# Editing a minibinder against a Paracoccus DUF2846 protein

This site on a DUF2846 domain-containing protein from Paracoccus posed a mixed chemical problem. An exposed strand offered backbone hydrogen bonds, while the surface beside it set greasy side chains among polar groups and arginines. A binder had to cover the former without stranding the latter.

Target sequence: MPMLRALILMIALLPTAGLADSRPVTGILTKNNPLPATIPLQVRTIVGHDFFVALSDQDSGEPVISGYIRGGEFFRLLVPPGDHLVTITVGQPDDWQGSEKGFGTTIDTVNLPLTFAITGRSRRQGHQITLRIQDGSLMMAALQDQAICQFATWQNVNPTPPLRDLDLRLTTRSVFCG

Starting binder sequence: QDSASTSPDDDVIETTVTVVGGKMYVSDKSPAAYDQLYDFFYLLVRDDPDNPRARRLFRRFLRVYRRFLRQQ

Modelled complex:
Amino acid sequence: MPMLRALILMIALLPTAGLADSRPVTGILTKNNPLPATIPLQVRTIVGHDFFVALSDQDSGEPVISGYIRGGEFFRLLVPPGDHLVTITVGQPDDWQGSEKGFGTTIDTVNLPLTFAITGRSRRQGHQITLRIQDGSLMMAALQDQAICQFATWQNVNPTPPLRDLDLRLTTRSVFCG
Amino acid sequence: QDSASTSPDDDVIETTVTVVGGKMYVSDKSPAAYDQLYDFFYLLVRDDPDNPRARRLFRRFLRVYRRFLRQQ
Repeated sequence: MPMLRALILMIALLPTAGLADSRPVTGILTKNNPLPATIPLQVRTIVGHDFFVALSDQDSGEPVISGYIRGGEFFRLLVPPGDHLVTITVGQPDDWQGSEKGFGTTIDTVNLPLTFAITGRSRRQGHQITLRIQDGSLMMAALQDQAICQFATWQNVNPTPPLRDLDLRLTTRSVFCG
Repeated sequence: QDSASTSPDDDVIETTVTVVGGKMYVSDKSPAAYDQLYDFFYLLVRDDPDNPRARRLFRRFLRVYRRFLRQQ
């Protein structure tokens, strides 16, 4: 039984590998707002750093949605409509401390008040942000429009008189449109 | 389809809604597809508020959407 006691002691002394501070994969971290999230925010980044993207309501400061970017990877959020403050912090992967604390050592931060809106019938008008690091500083190299448009095709299903007014087939398709 | 994508190919969403015998069926049960259908039906009513078919479709969809949200 001494081998089993030593093994149990060794297991009890090992750090728990699943604790906080692991580097997230690129993608969403939190969604705090219950509203439908259909409007694009793309953030283009460079390799060599990681980025934390957090959106909050401009008026209340309440959190809306957040995401993590491994630098250089493709990243796009779908967000609810509203006037949001887009906060982007840059740091090193090893400094990540979770979505509430962010990076332990933050290299830099950019804050952008941006409006995310549905315009007209089909257009979800959002934004694309291009970031660079120059001399240790985070720089917004470009801020561009980005939109998703939704199209619909309607068909009646079994249209025998008298028609049921709700019997139908609807196909929607959502694509990037500028 | 999540609220975020890590590939451009993840961003095309196509879904079909079929109403037969008063029952509504949705082909894509992802959160992103339901959110985009909500926007579609909401705007359909907003743009034609006196259309009783649009209002009935939105009410029917809202029952499906609320069920989906409870199961999340």

The 72-residue binder paired its first strand with that exposed strand, laid two helices alongside, and extended its N-terminal loop across the target. All structures and outcomes here were computed, so real binding may differ. Each candidate was made from the best design so far, called the working design.

## S7→N + D39→Q

Binder loop residue S7 grazed target F74. In the first helix, D39 hydrogen-bonded to target T38 and formed a salt bridge with target R124. Predicted binding after these edits was better than at the start, and both were kept.

N7 remained peripheral, while Q39 retained the hydrogen bond and reached target I118. The longer, neutral side chain may have fitted better, though neither edit was tested alone.

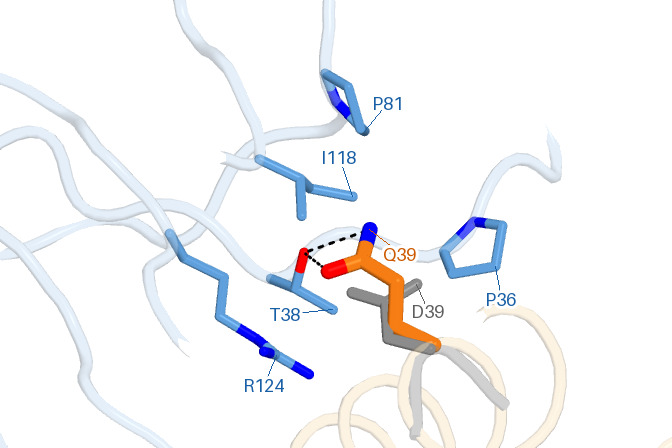
D39→Q, with the old side chain gray, the new one orange, and target residues including T38, I118 and R124 blue. Only one of the repeated predictions is pictured each time, with dashes for its possible hydrogen bonds; a bond that most other predictions lack is treated as absent in the text.

## F40→V + F41→Q

In the first helix, F40 lay against target Q150, A152, W154, L170 and T172, and F41 against target L170. Per the model, the pair probably impaired recognition, and it was dropped.

V40 reached only target Q150 and T172, while Q41 still met L170. Lost aromatic coverage was a likely cost, although a polar amide beside leucine could also have contributed.

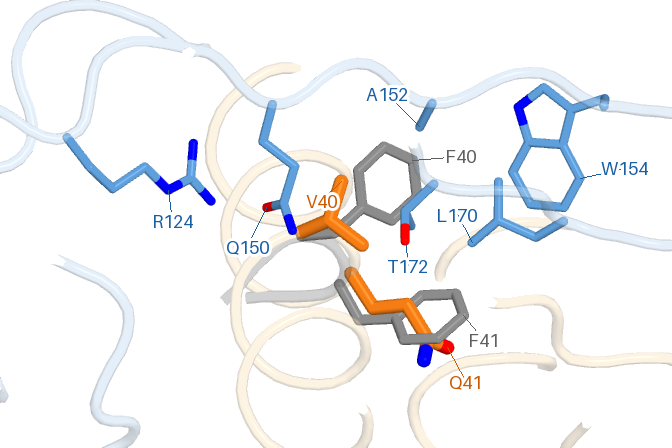
F40→V + F41→Q beside target Q150, W154, L170 and T172.

## D35→S

D35, in the first helix, touched target P36 and hydrogen-bonded to the backbone of target A37. With serine present, the binder's hold was predicted to loosen, so aspartate stayed.

S35 kept the proline contact but lost the hydrogen bond, probably because it was too short.

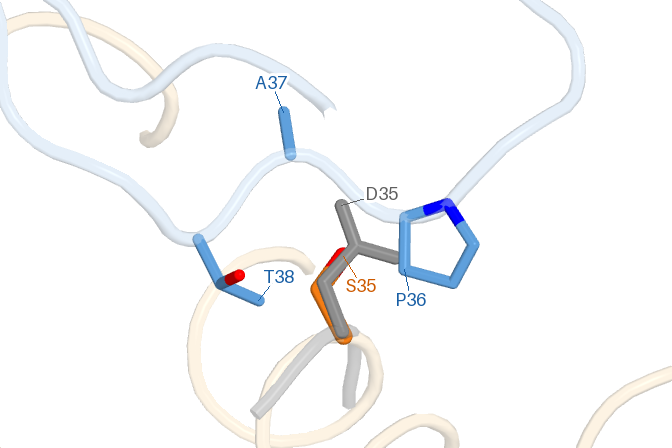
D35→S beside target P36, A37 and T38.

## S3→Y + V17→A

Loop residue S3 and strand residue V17 made backbone hydrogen bonds with target L78 and L170, respectively. With both edits applied, modelled binding was maintained, and the working design stood.

Both bonds survived, and Y3 added contacts with target I28, K31 and A37. Those contacts did not explain the lack of gain.

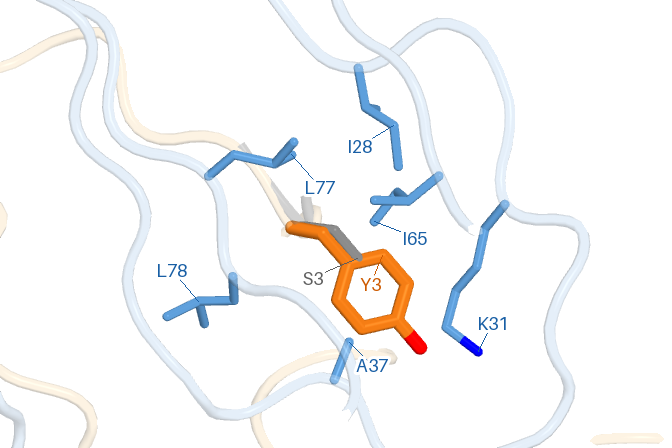
S3→Y beside target I28, K31, A37 and L78.

## R56→L

R56, in the second helix, rested against target L166. The leucine candidate was predicted to be a comparable hit and was not adopted.

L56 made no lasting target contact, suggesting that the original one contributed little.

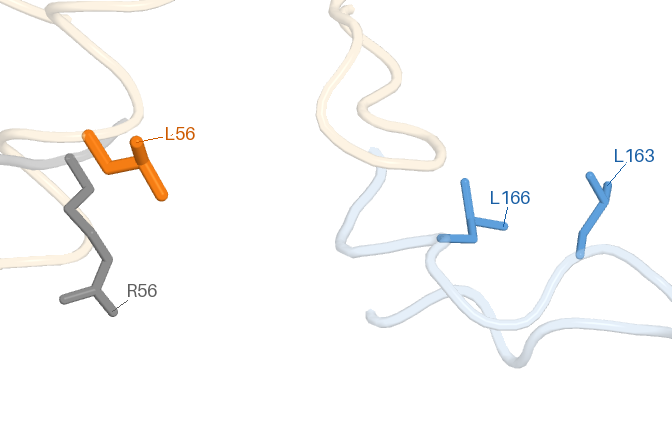
R56→L near target L163 and L166.

## V19→A

Strand residue V19 contacted target L166, D167 and L168, pairing its backbone with the last. Computed binding after the edit was worse than the working design's, so valine stayed.

A19 preserved only the backbone pairing. Valine's branched side chain probably supplied useful cover for the target leucines.

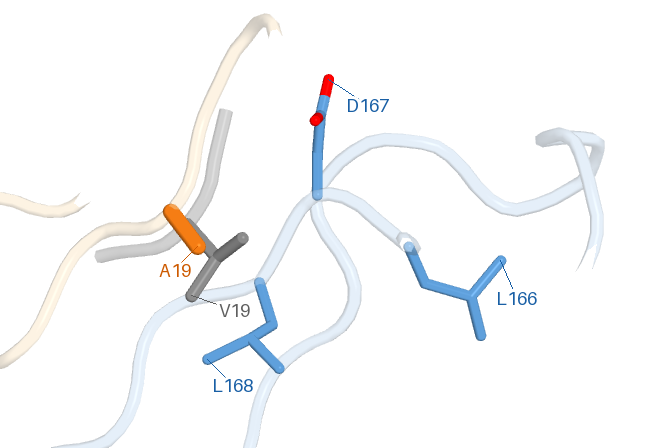
V19→A beside target L166, D167 and L168.

## Q36→K + L43→D

In the first helix, Q36 hydrogen-bonded to target T38, R124, Q150 and S174, while L43 lay against target I118 and R121. The model indicated greatly impaired recognition, and the pair was discarded.

Of those hydrogen bonds, K36 kept only its backbone bond to target Q150. D43 traded leucine's packing for a salt bridge with target R124. Either loss, or the cost of partly burying new charges, could have been responsible.

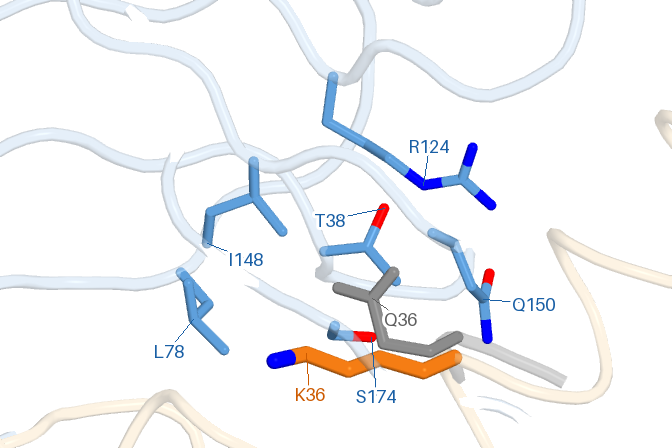
Q36→K among target T38, R124, Q150 and S174.

## P8→M + T16→W

Loop residue P8 touched target F74. On the strand, T16 touched target R169 and hydrogen-bonded to target T171. With both edits present, the hold was expected to loosen sharply, and neither was kept.

M8 paired with the backbone of target R76 and met target L78 and F176, while binder S3 and A4 lost their contacts. W16 lay against its old partners without the hydrogen bond. A displaced loop was a plausible cause, but tryptophan's bulk could not be excluded.

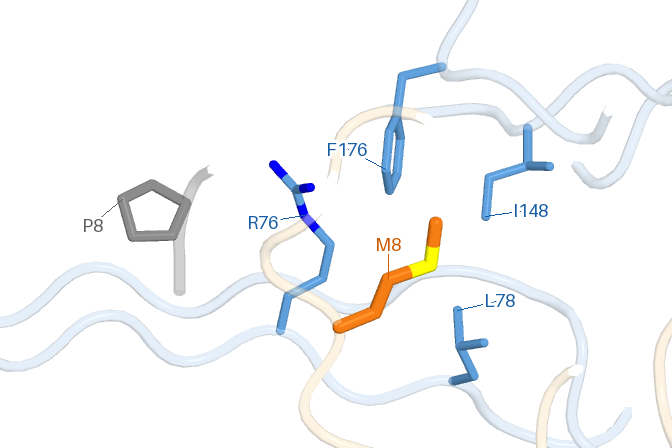
P8→M near target R76, L78 and F176, with the old binder overlaid on the new pose.

## V20→M

Strand residue V20 only skimmed target D167. With methionine there, predicted binding was reduced, so valine remained.

M20 brushed target V157, N158 and D167. Some contacts shifted elsewhere, but none clearly explained the decline.

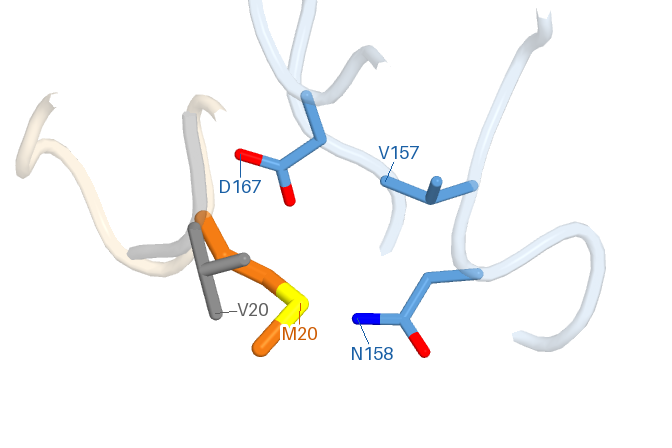
V20→M near target V157, N158 and D167.

## S3→L

S3 held the N-terminal loop to target L78 through its backbone. The leucine candidate was a stronger predicted hit and became the working design.

L3 kept that bond and settled against target I28, K31 and A37, probably burying nonpolar surface. Tyrosine had reached the same residues without a gain, so either leucine fitted better or the accompanying V17→A had masked a benefit.

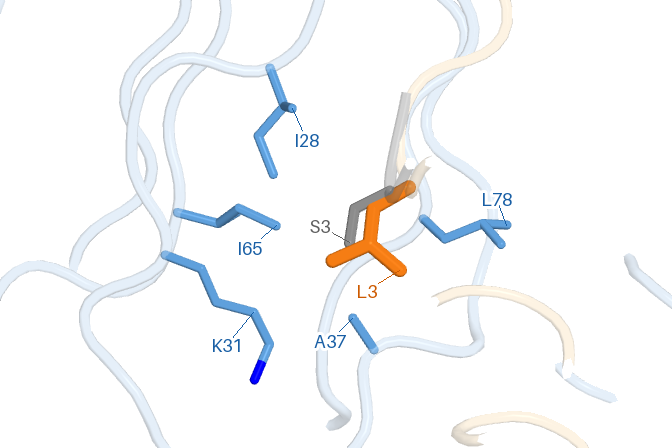
S3→L beside target I28, K31, A37 and L78.

## T15→V + V17→A

These strand residues paired with the backbones of target T172 and L170, respectively. Predicted binding after the edits was on par with the working design, which was retained.

Both pairings persisted, as might be expected for bonds that did not involve the side chains.

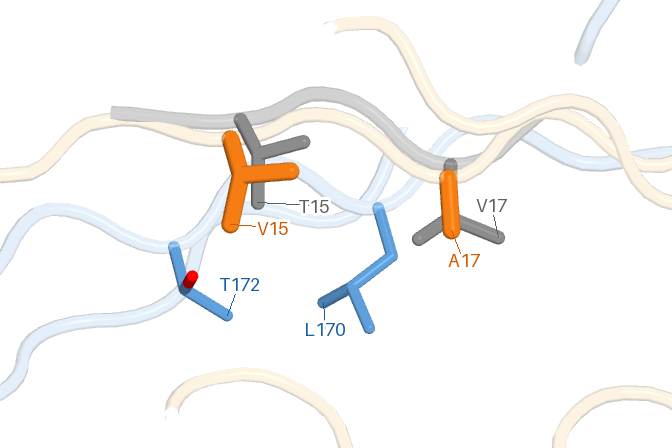
T15→V + V17→A opposite target L170 and T172.

## V17→A

This edit isolated strand residue V17, the backbone partner of target L170. Per the model, it probably left recognition intact, and it was not carried forward.

A17 kept the pairing. Its neutrality here suggested that it had not hidden a benefit from tyrosine at binder position 3.

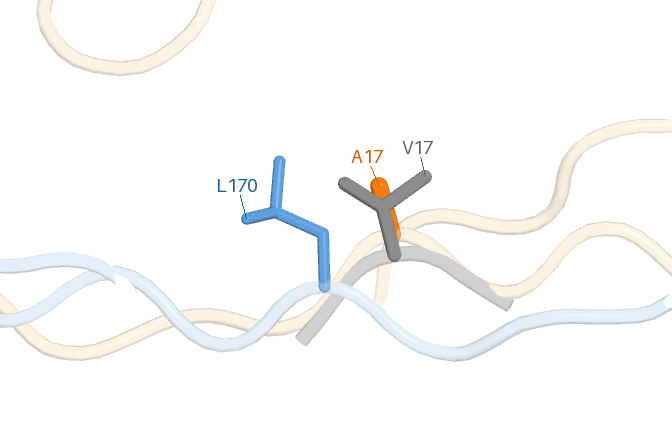
V17→A opposite target L170.

## R56→H

Second-helix residue R56 still leaned on target L166. With histidine present, the binder's grip was predicted to hold, and the working design stood.

Like leucine, H56 had no persistent target contact, again implying a dispensable interaction.

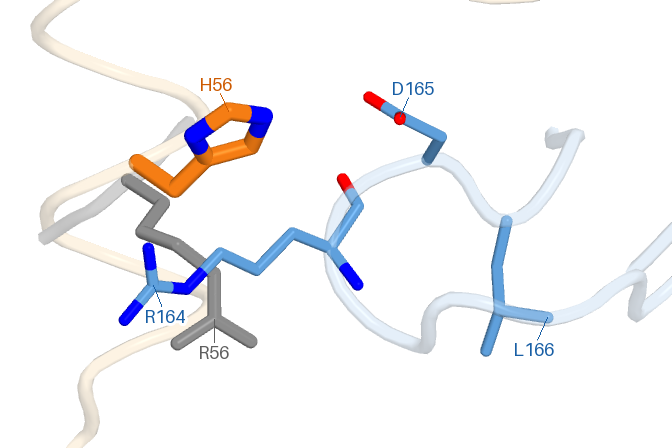
R56→H near target R164, D165 and L166.

## I13→T + Y65→W

Strand residue I13 paired with target S174, and second-helix residue Y65 grazed target P36. With these edits applied, computed binding was reduced, and both were dropped.

T13 kept its pairing, W65 made no stable contact, and binder E14 lost its salt bridge with target R173. The strand may have shifted, but neither edit could be singled out.

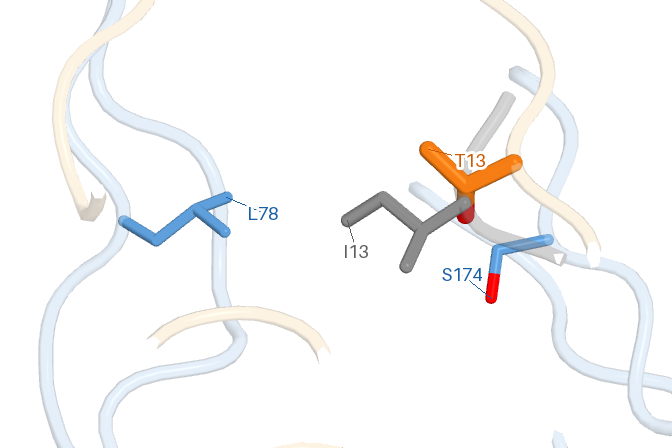
I13→T beside target L78 and S174.

## D11→V + T16→A

Loop residue D11 lightly touched target R76 and S174 through F176, while strand residue T16 engaged target R169 and T171. This candidate was modelled as a comparable hit and was not adopted.

V11 gained backbone pairing with target F176, whereas A16 lost the hydrogen bond to target T171. The effects may have cancelled, or both may have been small.

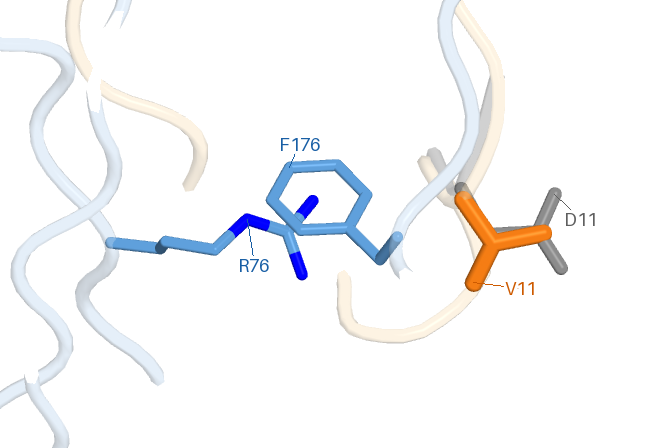
D11→V beside target R76 and F176.

## T6→I

Loop residue T6 sat against target T26. Predicted binding after the edit was worse, so threonine stayed.

I6 only brushed target F74 and R76, and binder L3 lost its contacts with target K31, A37 and L78. The edit probably shifted the loop and unseated that anchor.

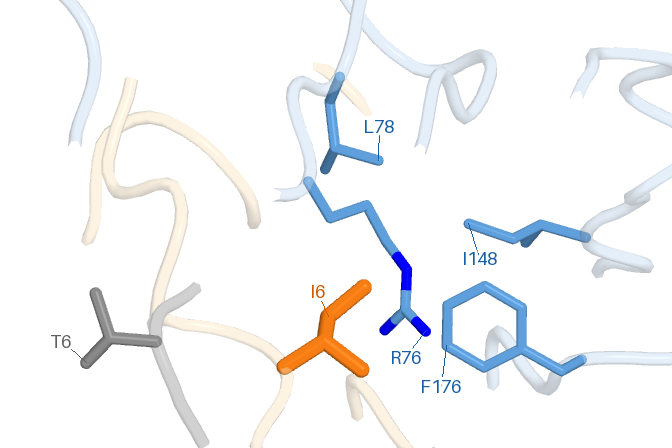
T6→I near target R76, L78 and F176, with the old binder overlaid on the new pose.

## What this target wanted from a binder

The best design carried S3→L + S7→N + D39→Q and was predicted to bind far better than the start.

Final sequence: QDLASTNPDDDVIETTVTVVGGKMYVSDKSPAAYDQLYQFFYLLVRDDPDNPRARRLFRRFLRVYRRFLRQQ

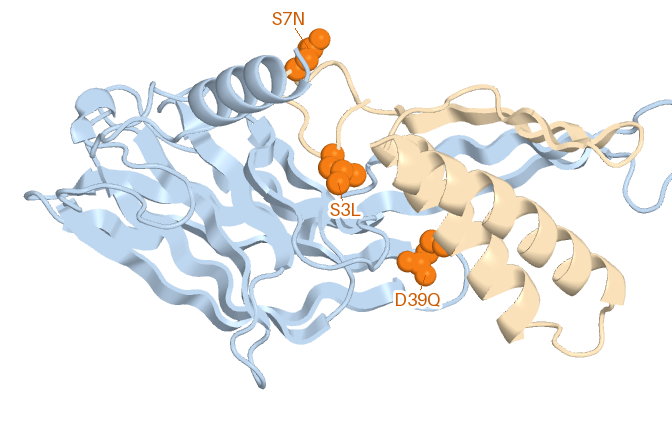
The final complex, with the target pale blue, the binder pale orange and the edited side chains as orange spheres.

The predictions favored a binder strand paired along target L168 to S174, with valine rather than alanine at binder position 19. They also favored leucine at binder position 3, against target I28, K31 and A37, and aspartate at 35 to reach the target backbone. On the evidence of paired edits, the binder's first helix did best with glutamines at 36 and 39, aromatics at 40 and 41, and leucine at 43.

Binder positions 15, 17 and 56 tolerated the replacements tried. The predictions disfavored methionine at binder position 20 and candidates that stripped the helix's hydrophobic face, put charges at 36 and 43 together, or displaced the N-terminal loop.